Mutational analysis of a nanobody designed against a Prevotella protein

The target was a polymerase nucleotidyl transferase domain-containing protein from Prevotella.

Target sequence: MTTRMKHTDVFSSIRNVAMKLKPENGKIILFGSQARGDAHENSDWDILVLLDKDKIEVIDHDKFTYPFWELGWEINAMIHPIVYTSKEWSTLSHTSFRDNVELYGIVLC

Starting nanobody, numbered sequentially along the chain: QVQLQESGGGLVQAGGSLRLSCTTSGFISNRYTMSWFRQAPGEEREFVGAISVLWGDTDYADSVKGRFTISRDNAKNTFYLQMNSLKTEDTAVYYCAKDNDVGFSTSEESYDYWGQGTQVTVSS

Every structure and binding outcome described here was computationally predicted rather than measured.

The first variant combined Ser52Val and Asp57Ser in CDR2 and was far inferior to the starting design by the score. Ser52 had only grazed target Thr8, whereas Asp57 had rested against target Lys6, His7 and Thr8, hydrogen bonding to the backbone of the latter two and to the Thr8 side chain. The variant could not be placed reliably on the target, and this comparison did not separate the two mutations. The starting sequence remained the working design.

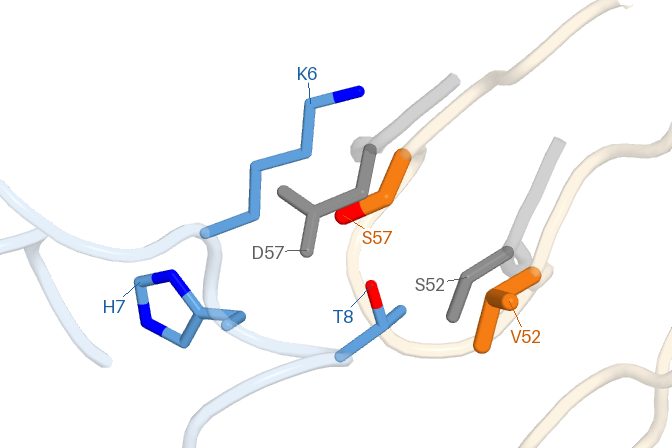
Ser52Val and Asp57Ser, with old side chains in gray, new ones in orange and target Lys6, His7 and Thr8 in blue. Here and below, any dashes link polar atoms that lie close in one sampled model; the text goes by what most predictions agree on, which may be fewer bonds.

Arg31Gln in CDR1 strengthened the modelled interaction and entered the working design. Glutamine kept arginine's hydrogen bonds to the backbone of target Ala35 and Tyr104 and its packing against target Ile106, giving up only the packing against Tyr104. Neighboring binder Asn30 gained a hydrogen bond to the backbone of target Arg36. The shorter, neutral amide may have satisfied the same backbone groups while letting the loop settle more favorably.

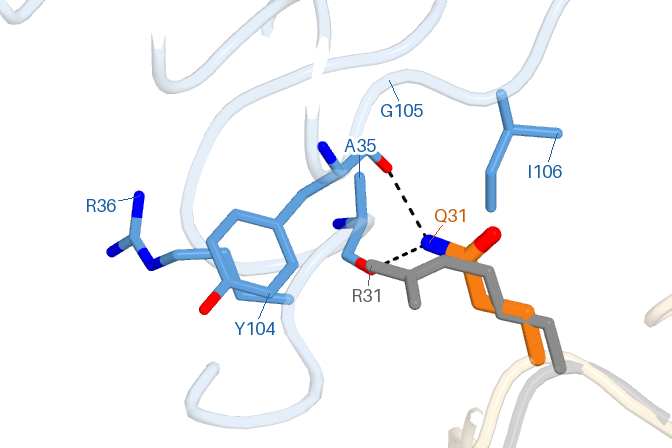
Arg31Gln beside target Ala35, Arg36, Tyr104 and Ile106.

With Asn100Asp in CDR3, the score was essentially unchanged. Neither residue made a persistent contact with the target, which probably explains why the added negative charge mattered little. Asn100 was retained.

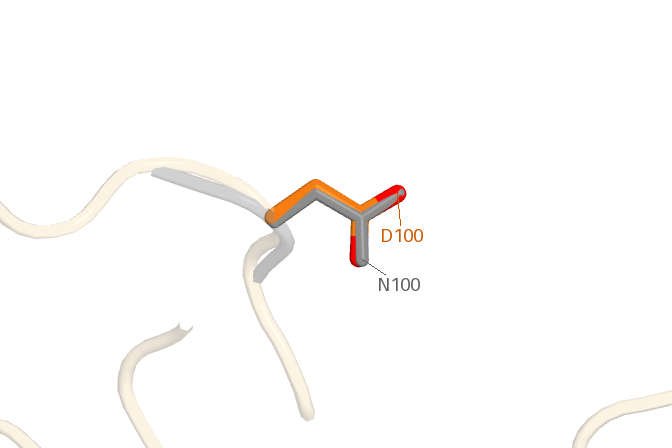
Asn100Asp, with no target residue near enough to be drawn.

Gln31Trp made the modelled interaction much weaker and was discarded. The indole lay against target Phe11 and Ile106, but both hydrogen bonds from position 31 to the target backbone disappeared. Binder Asn30 also lost its bond to target Arg36, and binder Leu54 its contact with target Ala35. Extra hydrophobic surface apparently could not replace the polar attachment of this loop.

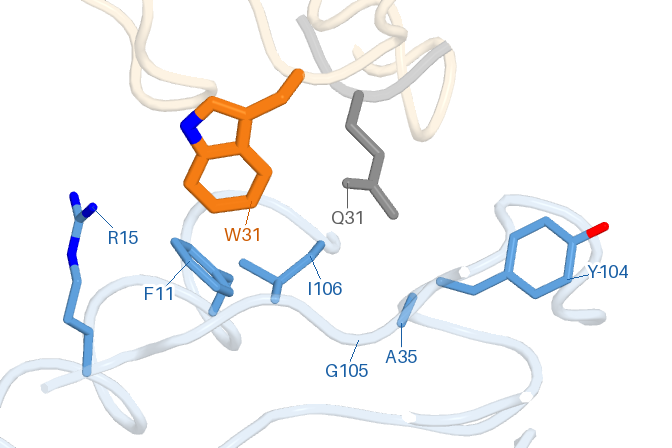
Gln31Trp among target Phe11, Ala35, Tyr104 and Ile106.

The Gln31Val variant was far inferior by the score, so glutamine stayed. Valine still touched target Ile106, but its side chain cannot hydrogen bond to the backbone of target Ala35 or Tyr104. The same Asn30 and Leu54 contacts were lost as with tryptophan, along with a hydrogen bond from binder Trp55 to target Gln34. Similar results for a small and a large nonpolar residue pointed to the missing hydrogen bonds, more than size, as the cause.

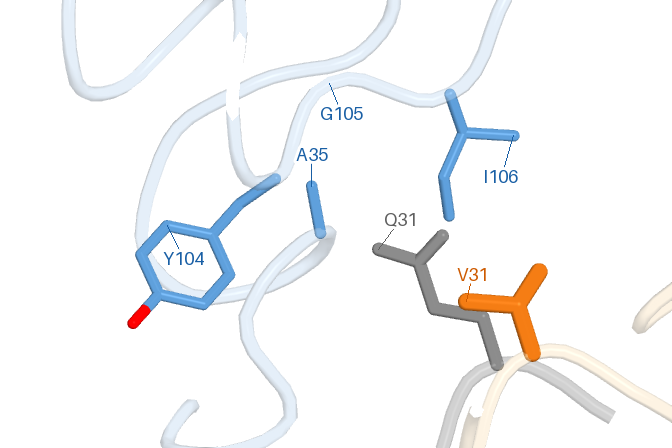
Gln31Val with target Ala35, Tyr104, Gly105 and Ile106.

In CDR2, Trp55Thr greatly weakened the modelled interaction and was not adopted. Tryptophan had nestled against target His7, Thr8, Phe11 and Trp45 while hydrogen bonding to both the backbone and side chain of target Gln34. With threonine, no dependable binding arrangement was predicted. Its short side chain presumably could not span this largely aromatic patch.

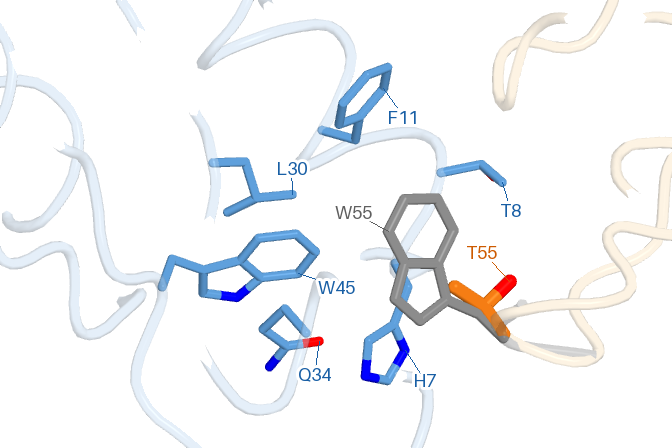
Trp55Thr, overlaid on the earlier design's pose, with target His7, Thr8, Phe11, Gln34 and Trp45.

Leu54Asn proved far inferior to the working design by the score. Leucine had lain against target Ala35 and Gly37, and asparagine instead formed hydrogen bonds to the backbone of target Gln34 and Gly37. The bond from binder Asn30 to target Arg36 was lost. The new polar contacts may not have repaid these losses and the cost of removing water from an amide. Leucine was kept.

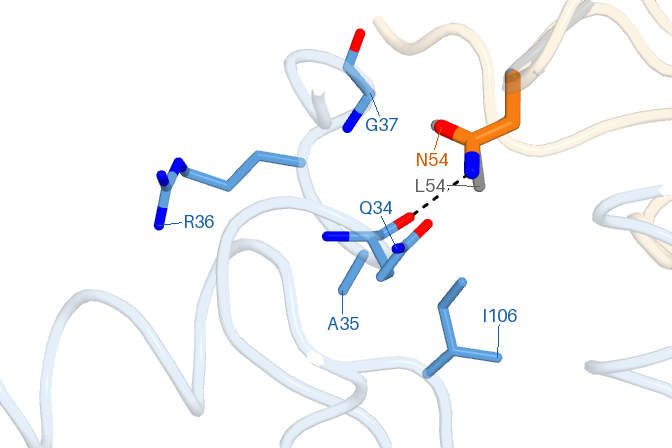
Leu54Asn alongside target Gln34, Ala35, Arg36 and Gly37.

Gly103Ala and Phe104Ile, introduced together in CDR3, gave a variant that was superior by the score, and both were carried forward. Alanine packed against target Phe11, which glycine had only brushed, while isoleucine made less contact with target Thr8 than phenylalanine had. A methyl group meeting an aromatic ring is a plausible source of the gain, but the credit could not be assigned to either mutation alone.

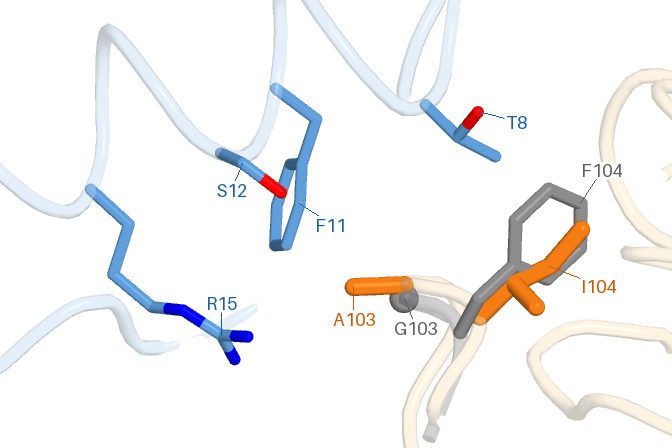
Gly103Ala and Phe104Ile facing target Thr8, Phe11, Ser12 and Arg15.

The modelled interaction became weaker with Asp101Gly, which was set aside. Aspartate had formed a salt bridge with Arg15 on a target helix, and glycine made no lasting contact. Loss of the charge pair was the simplest explanation, although greater flexibility in CDR3 could have contributed.

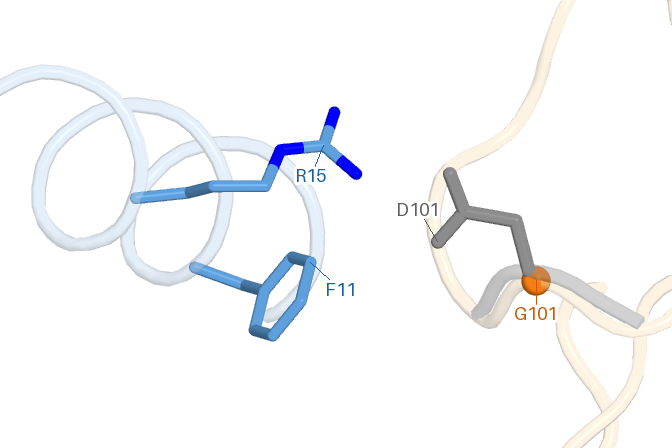
Asp101Gly near target Phe11 and Arg15.

Trp55Tyr was inferior by the score, and the working design kept tryptophan. Tyrosine preserved the packing against target His7, Thr8, Phe11 and Trp45 and the hydrogen bond to the backbone of target Gln34. It also leaned on Gln34 but no longer bonded to that side chain, and binder Val102 lost contact with target Ile106. The penalty was smaller than with threonine, suggesting that a single aromatic ring could do part of the larger indole's job.

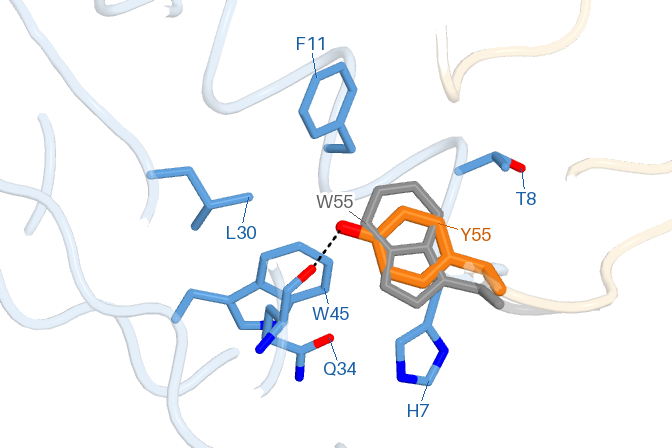
Trp55Tyr among target His7, Thr8, Phe11, Gln34 and Trp45.

Trp55Lys left the modelled interaction far weaker and was rejected. The prediction gave no reliable placement of the nanobody, so lysine's contacts could not be assessed. A flexible, charged chain seemed a poor substitute for the broad, flat ring system that had covered this part of the target.

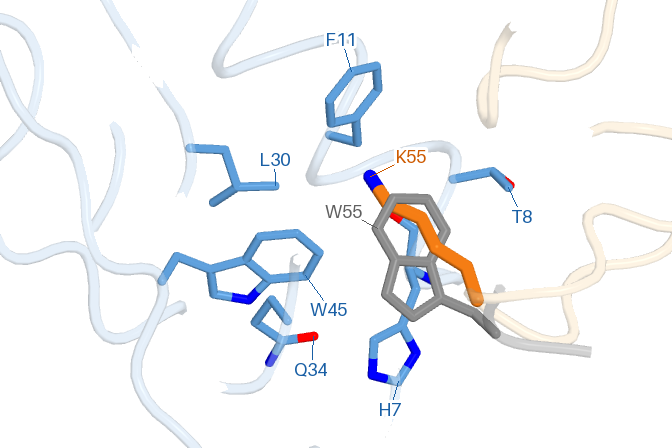
Trp55Lys, superimposed on the earlier design's pose, with target His7, Thr8, Phe11, Gln34 and Trp45.

By the score, Asp101Asn was inferior to the working design. Asparagine is close to aspartate in size and shape but carries no charge, and it neither kept the salt bridge to target Arg15 nor found another stable contact. Together with the glycine result, this implied that the negative charge itself mattered, and Asp101 stayed in place.

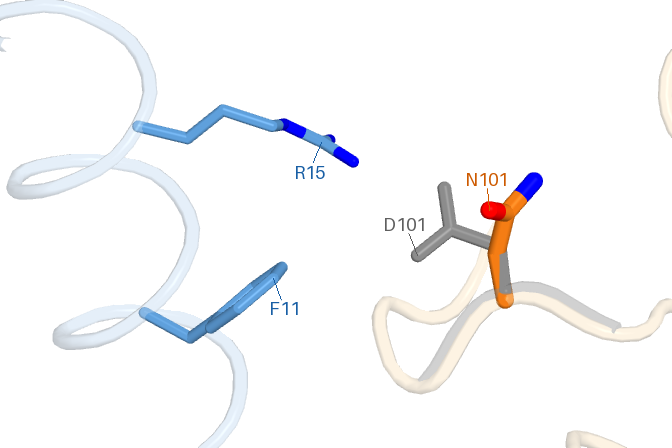
Asp101Asn near target Phe11 and Arg15.

Pairing Gln31Lys with the reversion Ala103Gly weakened the modelled interaction, and neither was kept. Lysine retained the hydrogen bond to the backbone of target Ala35 and the contact with target Ile106, but not the bond to target Tyr104. Glycine again scarcely reached target Phe11. Elsewhere, binder Ile104 gained packing against target Thr8, while binder Leu54 lost it against target Ala35. Each mutation removed a contact, so either or both could have been responsible.

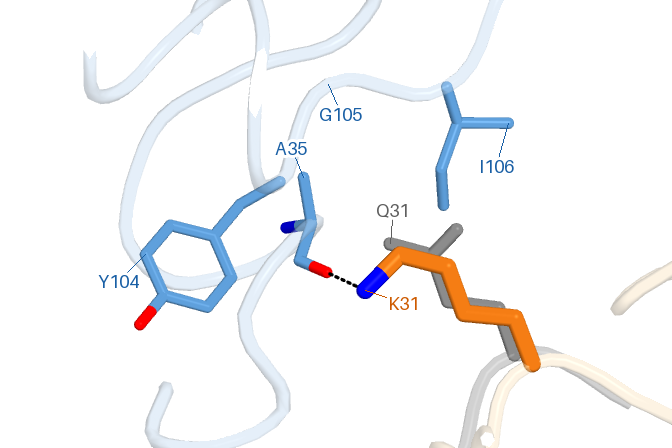
Gln31Lys with target Ala35, Tyr104, Gly105 and Ile106.

Ile104Leu scored about level with the working design, which therefore kept isoleucine. Leucine made fuller contact with target Thr8, but binder Val102 no longer rested on target Ile106. These changes may have offset each other, or the position may simply tolerate either aliphatic shape.

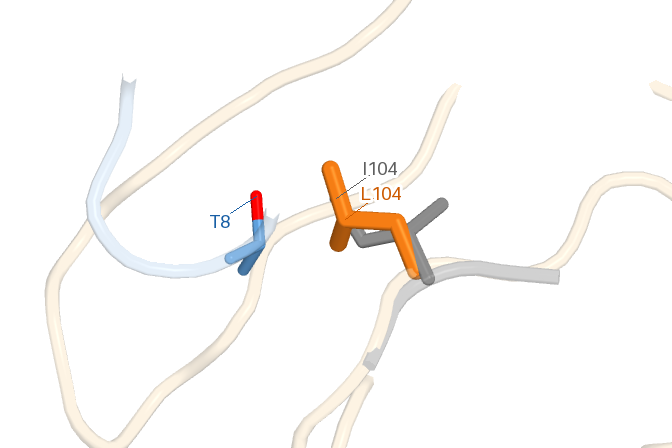
Ile104Leu next to target Thr8.

The CDR3 mutation Val102Leu produced a much weaker modelled interaction and was dropped. Leucine touched the same target residues as valine, Phe11 and Ile106, so its own contacts did not explain the result. Binder Gln31, however, lost its hydrogen bond to the backbone of target Ala35. Because both binder residues bordered target Ile106, the longer side chain may have crowded CDR1 out of position.

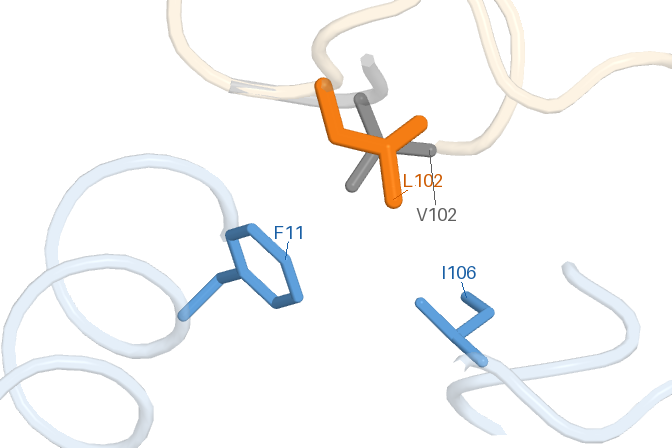
Val102Leu with target Phe11 and Ile106.

Ser52Val, this time on its own, was superior by the score and joined the working design. Valine packed against target Thr8, where serine had made only glancing contact, and the backbones of binder Val102 and Ile104 both gained hydrogen bonds to that threonine. A salt bridge from binder Asp59 to target Lys6, seen in the starting design, reappeared. In exchange, binder Asp57 lost its bond to the Thr8 side chain, and Val102 its contact with target Ile106. The added nonpolar bulk may have helped seat Thr8 against the CDR3 backbone. The result also implicated Asp57Ser in the first variant's poor showing, although the surrounding sequence had changed since then.

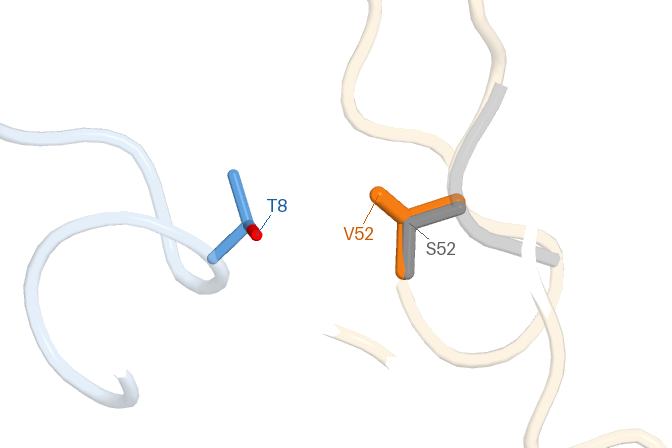
Ser52Val next to target Thr8.

Asp101Trp was far inferior by the score and was not retained. Tryptophan spread over target Phe11, Arg15 and Ile106 but gave up the salt bridge to Arg15. Binder Ala103 lost its contact with Phe11, and binder Ile104 lost both its packing and its backbone hydrogen bond to target Thr8. The penalty exceeded that of glycine or asparagine, suggesting that the bulky ring disturbed CDR3 in addition to removing the charge.

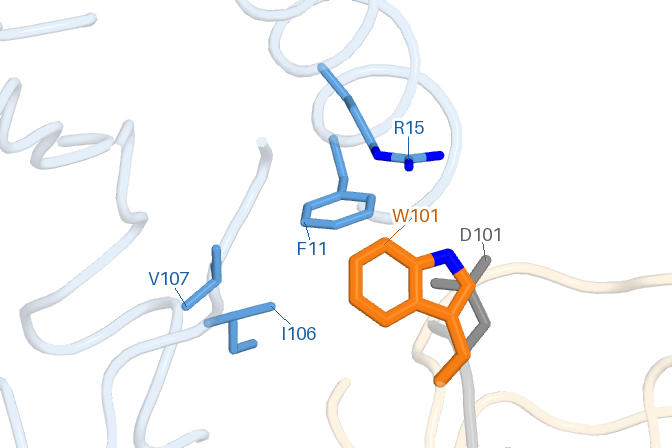
Asp101Trp among target Phe11, Arg15, Ile106 and Val107.

The best design overall carried Arg31Gln, Ser52Val, Gly103Ala and Phe104Ile. It was far superior to the starting nanobody by the score, and its interface was predicted with confidence.

Final sequence: QVQLQESGGGLVQAGGSLRLSCTTSGFISNQYTMSWFRQAPGEEREFVGAIVVLWGDTDYADSVKGRFTISRDNAKNTFYLQMNSLKTEDTAVYYCAKDNDVAISTSEESYDYWGQGTQVTVSS

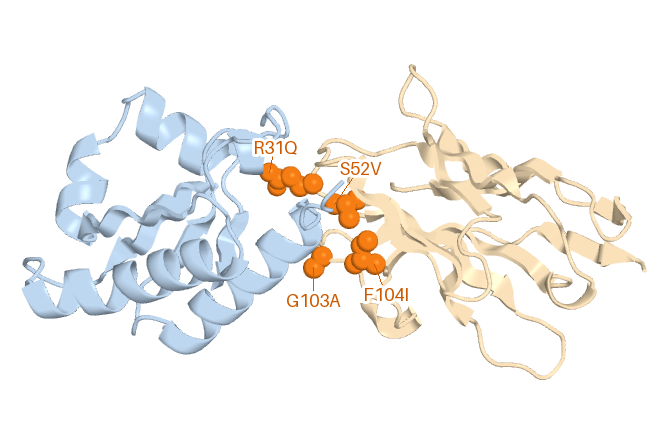
The whole final complex, with the target in pale blue, the binder in pale orange and side chains that differ from the start as orange spheres.

Taken together, the predictions favored a binder that surrounded target Thr8 and Phe11 with CDR2 and CDR3 while CDR1 bonded to exposed target backbone. In CDR2 they called for a large aromatic residue at position 55, preferably tryptophan, with nonpolar valine at 52 and leucine at 54. Binder Asp57 held the backbone of target His7 and Thr8, and binder Thr58 and Asp59 engaged target Lys6, although none of these three was mutated alone. In CDR1, glutamine was the preferred residue at 31, bridging the backbone of target Ala35 and Tyr104. In CDR3, the favored pattern was a negative charge at 101 opposite target Arg15, compact valine at 102 against target Phe11, and alanine at 103 paired with isoleucine or leucine at 104.

The predictions disfavored nonpolar residues at binder position 31, a polar amide at 54, small or charged residues at 55, loss of the charge at 101, and extra bulk at 101 or 102. New contacts at a mutated position were not enough to strengthen the modelled interaction when they came at the expense of the CDR1 hydrogen bonds or the salt bridge to target Arg15.